Side-chain substitutions in a minibinder against MazF

The target is MazF from Lactobacillus, the toxin of a bacterial toxin–antitoxin pair. The site spans strands, loops and parts of helices, and presents a mixture of hydrophobic, polar and charged side chains.

Target sequence: MRTNDIVDIYIAYIDKPGGKNRPVLIIKLLNSKAWLLKITSKYKEKSENIRKHYFPIFDWKKYNLDKPSYIDTKNYLIVTISDLNIEKYRGHFSIADLRKLKDFIDENSN

The starting design is an 88-residue minibinder that meets the site mainly through its fourth helix and the loop after it.

Starting sequence: DDDEDYSLEDFLGLDVDSMSPEEAARFFIAAARAYYRNGGKADPRFLRIAFRLAALASRVASARTRQAILQFKMDVTDDGDVDPAELQ

Predicted structure:
């Protein structure tokens, strides 16, 4: 896996067999850790205070996403790389989209 | 029986600062179970405690417990209207 890959990670359920694939953007790899931003289609259900941090993936179809999708830019996750179970590579975030994402994050940070 | 069915309110008085990381891991699993039993809904007081348990537990957590923590954090932020950065 590389920085700026969009992948599905498999996460086992706590108390039952099976698990769930979750799409994420890998934004940083350092010291055996990965920084992840989750990708979600759940936008309309959120309050404005939360939605303001959701970056719309303009051309989400090119990343093999099934629905209009958003990156949660505030609730990043730091995980041990060896704990990641990458089930599927969906694509690689383009330089143009990455620049838009970085501009979005800069505009919404202090 | 391993653990009893806890309500979310059972965790509100928990003194996380006095726990070992191993104890925090056991309590985190119980808290996550209570969260999912409650339909994936909880107020910020419970979520603050659960995130503090997760942080302490991660020092010694098994791979399974680390996976549970990851699933919980993603579900809380995806299914709720909660900003974990604002939790203590």
């Amino acid at each position: 896996m590389r920085t700026n890959d969009i992948v599905d990670i498999y996460i086992a359920y706590i108390d039952k067999p099976g698990g769930k694939n979750r799409p994420v953007l890998i934004i940083k790899l350092l010291n055996s850790k990965a920084w992840l931003l989750k990708i979600t289609s759940k936008y309309k259900e959120k309050s404005e205070n939360i939605r303001k941090h959701y970056f719309p993936i303009f051309d989400w179809k090119k990343y093999n996403l099934d629905k209009p999708s958003y990156i949660d830019t505030k609730n990043y996750l730091i995980v041990t790389i060896s704990d990641l179970n990458i089930e599927k590579y969906r694509g690689h975030f383009s330089i143009a989209d990455l620049r838009k994402l970085k501009d979005f994050i800069d505009e919404n940070s202090n | 029986d391993d653990d009893e069915d806890y309500s979310l309110e059972d965790f509100l008085g928990l003194d996380v600062d006095s726990m070992s990381p191993e104890e925090a891991a056991r309590f985190f699993i119980a808290a996550a179970r209570a969260y999912y039993r409650n339909g994936g809904k909880a107020d910020p007081r419970f979520l603050r405690i659960a995130f503090r348990l997760a942080a302490l537990a991660s020092r010694v957590a098994s791979a399974r417990t680390r996976q549970a923590i990851l699933q919980f954090k993603m579900d809380v932020t995806d299914d709720g209207d909660v900003d974990p950065a604002e939790l203590q």

All structures and binding outcomes here are computed predictions, and none has been measured. Each variant is made from and compared with the baseline, meaning the best design so far. Substitutions are always in the binder.

1. What does Gln71Leu, in the fourth helix, do? Prediction: it stabilizes the complex. The glutamine lies against target Ile11, while the leucine reaches target Tyr13, Ile14 and Lys20 as well. A nonpolar side chain probably suits this largely hydrophobic patch better than an amide does. The gain comes even though binder Gln67 loses its hydrogen bond to the backbone of target Asp83 and binder Leu70 parts from target Leu77. Gln71Leu enters the baseline.

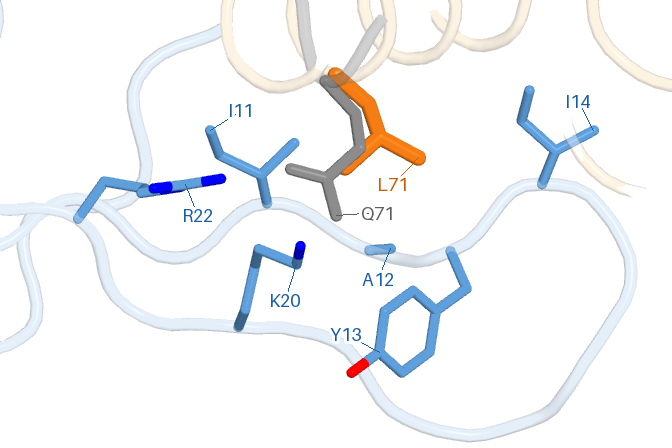
Gln71Leu, with the old side chain in gray, the new one in orange, and target residues including Ile11, Tyr13, Ile14 and Lys20 in blue. Only one of the repeated predictions is pictured each time, with dashes for its possible hydrogen bonds; the text goes by what most predictions agree on, which may be fewer bonds.

2. How does an aromatic ring fare at the same position, in Leu71Tyr? Prediction: the complex is strongly destabilized. Tyrosine still touches target Ile11, Tyr13 and Ile14 but loses target Lys20, and a new contact between binder Ala32 and target Ile14 does not compensate. The rigid ring and its hydroxyl may fit the patch less well than leucine, which stays.

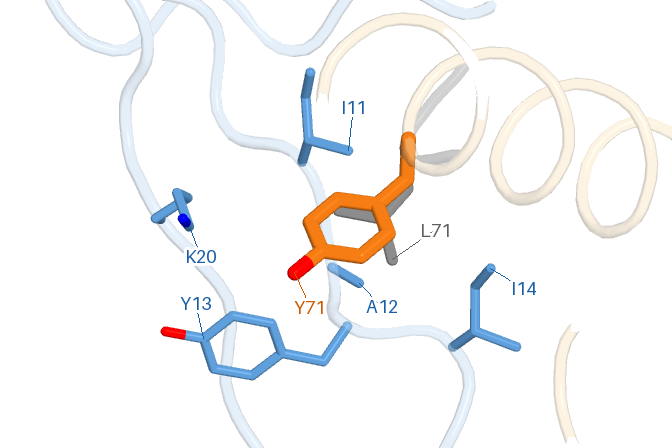
Leu71Tyr beside target Ile11, Tyr13, Ile14 and Lys20.

3. What about a positive charge there, with Leu71Arg? Prediction: this variant destabilizes the complex and is set aside. Arginine keeps the contacts with target Ile11, Tyr13 and Ile14 and hydrogen-bonds to the backbone of target Ile11 and Lys20. However, its charge sits close to target Arg22, and binder Asp75 loses a salt bridge to target Lys20. The electrostatic cost seems to outweigh the added hydrogen bonds.

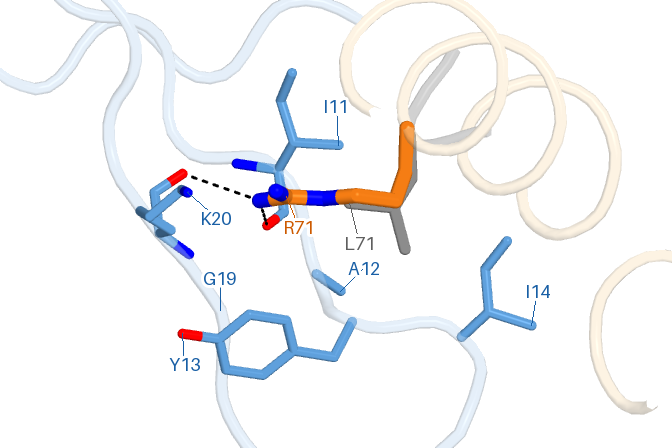
Leu71Arg with target Ile11, Tyr13, Ile14 and Lys20.

4. What follows from Pro84Asp, in the binder's last loop? Prediction: stability is about unchanged. Like proline, aspartate rests against target Asn75, and it adds a backbone hydrogen bond to that residue. Binder Leu70 also regains target Leu77. These gains may be offset by the cost of a looser loop or a partly buried charge, and the baseline keeps its proline.

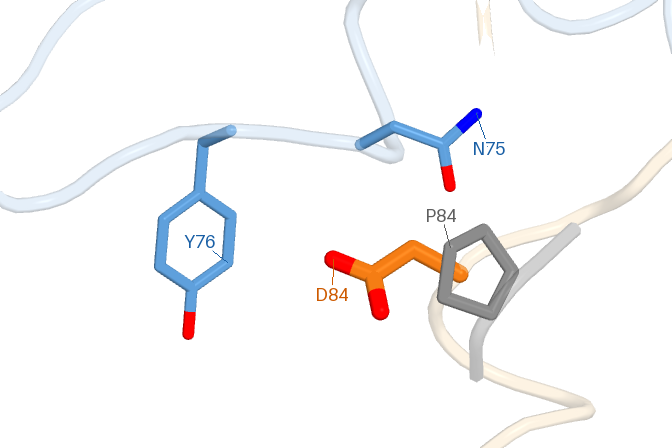
Pro84Asp next to target Asn75 and Tyr76.

5. How does the complex respond to Ala68Arg, in the fourth helix? Prediction: it becomes much less stable. Either side chain touches target Ile14, but with arginine present, binder Arg33 loses its packing and salt bridge with target Asp15, and binder Leu71 loses target Lys20. Although binder Gln67 and Leu70 recover earlier contacts, a long, charged residue here probably disturbs its neighbours. Alanine is retained.

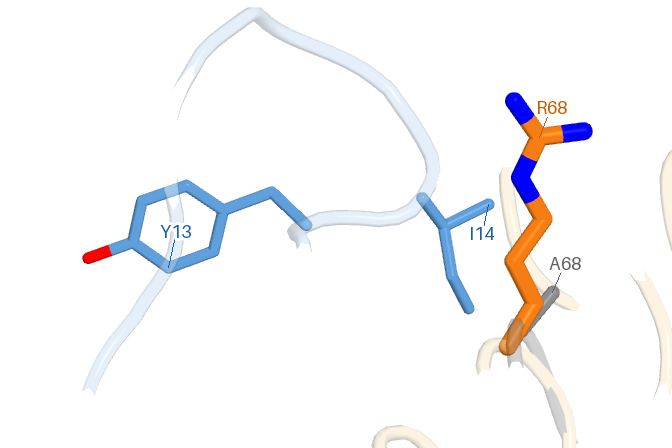
Ala68Arg beside target Tyr13 and Ile14.

6. What is the effect of Thr77Ala, near the end of that helix? Prediction: the substitution destabilizes the complex. Threonine sits against target Asn75, whereas alanine touches target Lys38 instead. Binder Asp83 and Ala85 pick up hydrogen bonds to target Asn75, but binder Leu71 slips away from target Lys20. Threonine may simply fill this spot better, and it remains in the baseline.

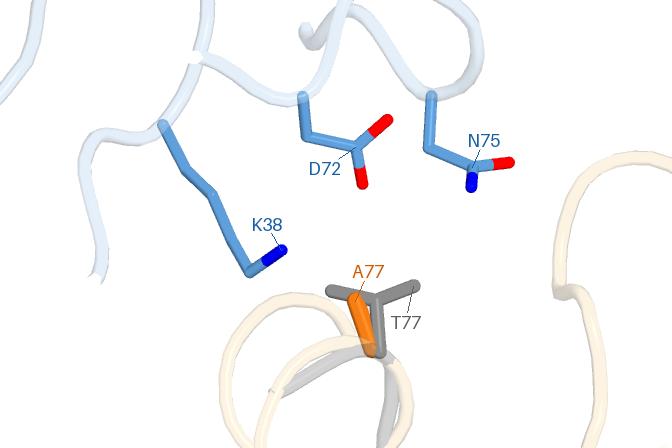
Thr77Ala among target Lys38, Asp72 and Asn75.

7. What happens when Asp83Ile puts a hydrophobic side chain in the binder's loop? Prediction: the complex is greatly destabilized, so the variant is dropped. The aspartate forms a salt bridge with target Lys74, which isoleucine cannot make. The variant cannot be placed reliably on the target, however, so its contacts are unknown and the missing bridge is not established as the cause.

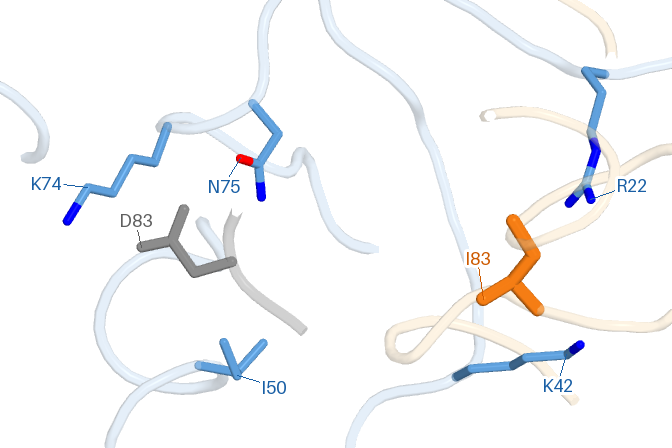
Asp83Ile, with the variant laid onto the earlier design's pose, near target Ile50, Lys74 and Asn75.

8. Does Gly80Glu, just past the fourth helix, alter stability? Prediction: the complex is about as stable as before. Glutamate makes the same backbone hydrogen bond to target Lys46 as glycine, and its carboxylate finds no partner. The position appears to have room for a side chain, but this one brings no advantage and is not kept.

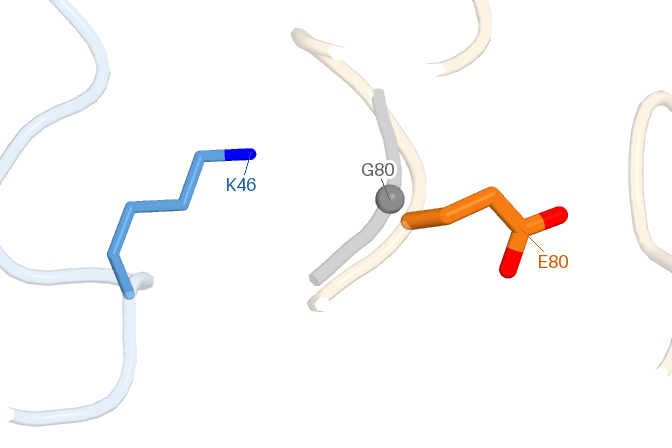
Gly80Glu beside target Lys46.

9. How does the loop take a proline, in Asp83Pro? Prediction: stability stays roughly level. The salt bridge to target Lys74 disappears, and proline has no lasting contact with the target. Binder Lys73, Asp75 and Asp78 also lose contacts, while binder Met74 gains a backbone hydrogen bond to target Lys38. The contacts do not explain the even result, though a stiffer loop might offset the losses. The baseline is unchanged.

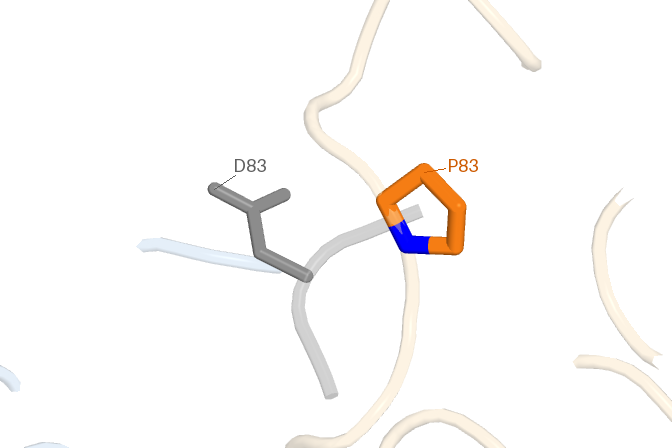
Asp83Pro, with the old binder laid onto the new pose and no target residue near enough to draw.

10. What does a neutral amide do in the loop, with Gly80Asn? Prediction: it stabilizes the complex and is carried forward. The residue's own contact is still the backbone hydrogen bond to target Lys46. Elsewhere, binder Gln67, Leu70 and Met74 gain contacts with target Asp83, Leu77 and Lys38, respectively. Losses include binder Leu71's contact with target Ile14 and binder Asp78's salt bridge to target Lys42. Asparagine readily adopts backbone angles typical of glycine, so it may steady the turn out of the helix, but the contacts offer no clear reason.

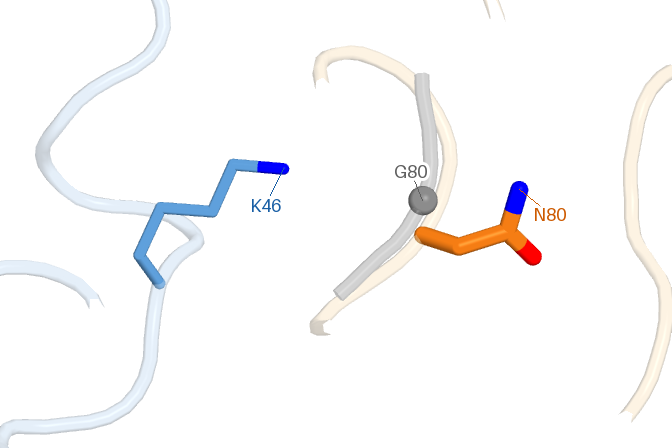
Gly80Asn beside target Lys46.

11. What comes of Pro84Leu, further along the loop? Prediction: the complex is stabilized. Proline touches target Lys74 and Asn75, while leucine lies against target Asn75 and forms a backbone hydrogen bond with it. Binder Asp83 now hydrogen-bonds to that same asparagine and binder Leu71 returns to target Ile14, although binder Met74 and Thr77 give up hydrogen bonds. Aspartate at position 84 also makes a backbone bond, without benefit, so leucine's nonpolar side chain may matter, though the two are tested on different baselines. Pro84Leu joins the baseline.

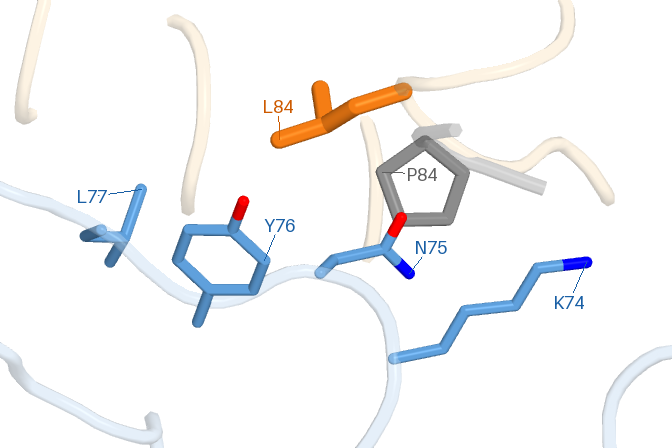
Pro84Leu with target Lys74, Asn75, Tyr76 and Leu77.

12. How does Ala63Arg, in the fourth helix, compare? Prediction: it leaves stability essentially the same. Alanine only grazes target Asp83, whereas arginine lies against it, forms a salt bridge with it and hydrogen-bonds to the backbone of target Ser82. Meanwhile, target Ile14 loses binder Ala32 and Leu71 and gains binder Ile29. The new polar contacts may be worth little in competition with water, or be cancelled by the altered packing. The substitution is not adopted.

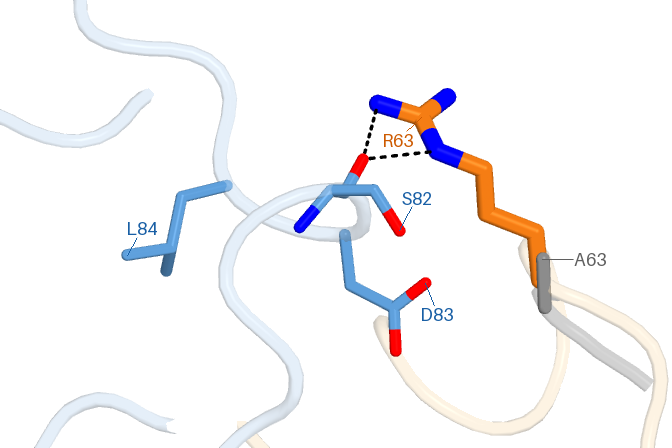
Ala63Arg near target Ser82, Asp83 and Leu84.

13. What if the neighbouring charge is reversed, by Arg64Glu? Prediction: there is no appreciable change in stability. Neither the baseline's arginine nor the glutamate holds a persistent contact with the target, which suggests that the sign of the charge matters little here. Arginine stays.

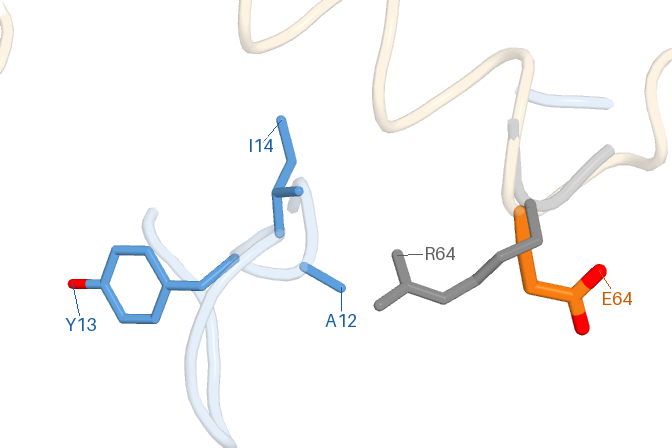
Arg64Glu near target Ala12, Tyr13 and Ile14.

14. How does a small polar residue do in the loop, with Asp83Ser? Prediction: it destabilizes the complex and is discarded. In this baseline the aspartate has a salt bridge to target Lys74 and a hydrogen bond to target Asn75. Serine merely brushes those residues and target Ile50. Since proline is tolerated on an earlier baseline, the loop may need either aspartate's contacts or proline's rigidity, and serine supplies neither.

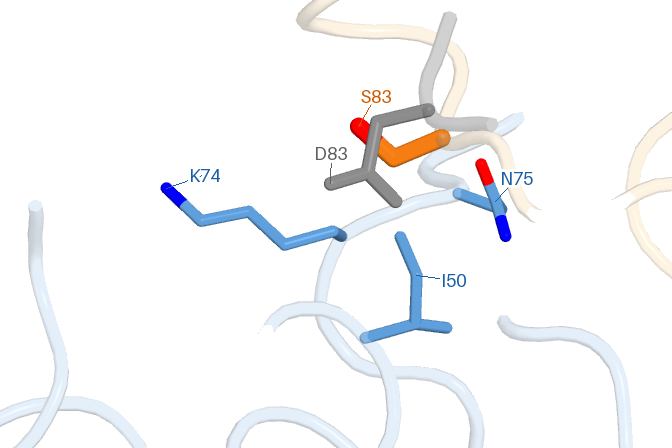
Asp83Ser with target Ile50, Lys74 and Asn75.

15. What does Met74Phe do in the fourth helix? Prediction: it sharply destabilizes the complex. Methionine lies against target Arg22 and Leu77, and phenylalanine adds target Ile9, Ile11, Val24 and Lys38. Yet binder Leu70 loses target Leu77, and binder Ala32 and Leu71 lose target Ile14. The bulky ring may make its contacts at the expense of the surrounding fit, so the more flexible methionine is kept.

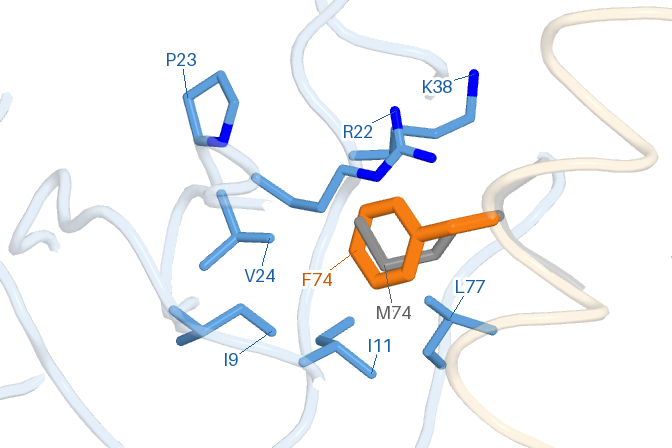
Met74Phe among target Ile9, Ile11, Arg22, Val24, Lys38 and Leu77.

16. What is the result of Asp81Lys, a charge reversal in the loop? Prediction: the complex is far less stable. Aspartate hydrogen-bonds to both the backbone and the side chain of target Ser47, while lysine settles on no target residue. Binder Asp78 also loses its hydrogen bond to target Thr40 and its packing against target Lys42. Lysine cannot replace aspartate as a hydrogen-bond acceptor, and this lysine-rich part of the target probably repels it. The baseline stands.

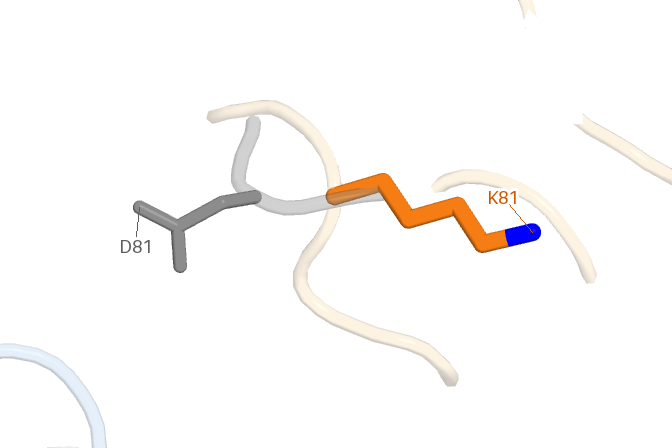
Asp81Lys, with the old binder laid onto the new pose and no target residue close enough to show.

17. How does a branched hydrophobic residue fare in the fourth helix, with Arg64Ile? Prediction: it strongly destabilizes the complex and is not kept. The arginine has no stable target contact, and the variant yields no trustworthy bound arrangement, so contacts cannot account for the result. Because glutamate is tolerated, the helix may prefer a polar residue without branching next to the backbone here.

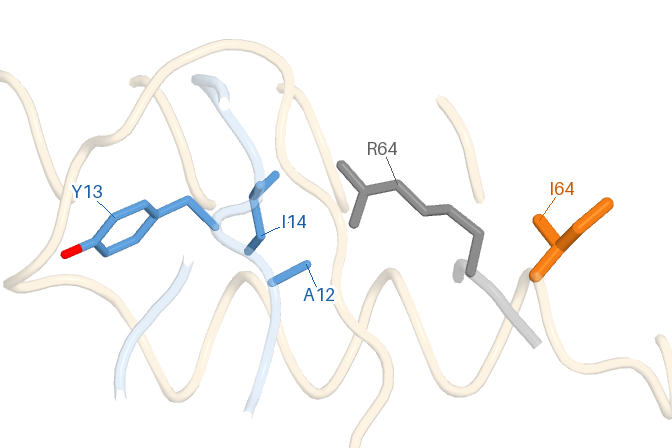
Arg64Ile, with the variant laid onto the earlier design's pose, near target Ala12, Tyr13 and Ile14.

18. What happens with Asp78Tyr, near the end of the fourth helix? Prediction: the complex is heavily destabilized. Aspartate forms salt bridges with target Arg22 and Lys38, hydrogen-bonds to target Thr40 and touches target Lys42. Tyrosine keeps the backbone hydrogen bond to target Lys46, lies against target Arg22 and Lys38 and hydrogen-bonds to that arginine, but the salt bridges and the bond to the threonine are gone. Binder Asp79 also loses its salt bridge to target Lys42. This basic pocket appears to suit a compact negative side chain, and aspartate is retained.

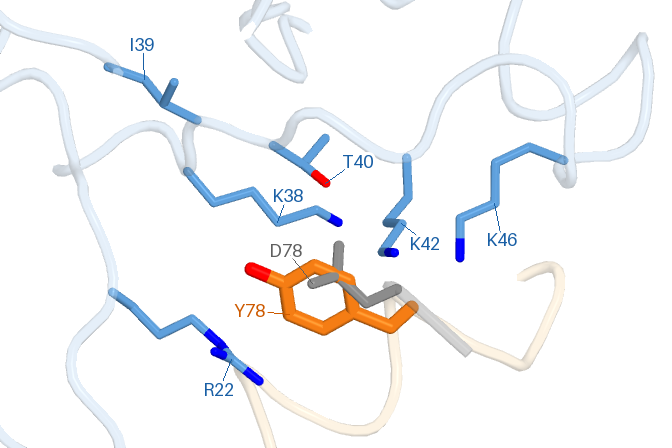
Asp78Tyr among target Arg22, Lys38, Thr40, Lys42 and Lys46.

The best design overall is Gln71Leu/Gly80Asn/Pro84Leu. It is predicted to form a far more stable complex than the starting design, and its interface is modelled with confidence.

Final sequence: DDDEDYSLEDFLGLDVDSMSPEEAARFFIAAARAYYRNGGKADPRFLRIAFRLAALASRVASARTRQAILLFKMDVTDDNDVDLAELQ

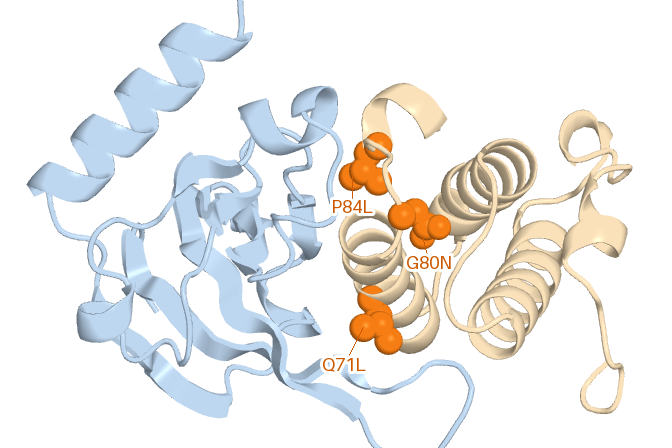
The whole final complex, with the target in pale blue, the binder in pale orange and the side chains of Gln71Leu/Gly80Asn/Pro84Leu as orange spheres.

Against this target, the predictions favor a helix that lays small or medium nonpolar side chains on target Ile11, Tyr13, Ile14, Leu77 and Val79. Binder Ala68, Leu70, Leu71 and Met74 form that face, although Leu70 is never varied. Leucine is the best residue tried at position 71. Aromatic rings at 71 or 74 and arginine at 68 or 71 are disfavored, even where they add contacts.

Opposite the target's basic and polar residues, the predictions favor short acidic or polar side chains. Binder Asp78 engages target Arg22, Lys38 and Thr40, binder Asp81 holds target Ser47, and binder Thr77 sits by target Asn75. Tyrosine at 78, lysine at 81 and alanine at 77 are all expected to weaken binding.

In the binder's loop, the predictions prefer asparagine at 80, leucine at 84, and aspartate at 83, where proline is tolerated but serine and isoleucine are best avoided. An added salt bridge at binder position 63 brings no predicted gain, and position 64 accepts either charge but not isoleucine. A substitution is therefore best judged by what happens across the whole interface as well as by its own contacts.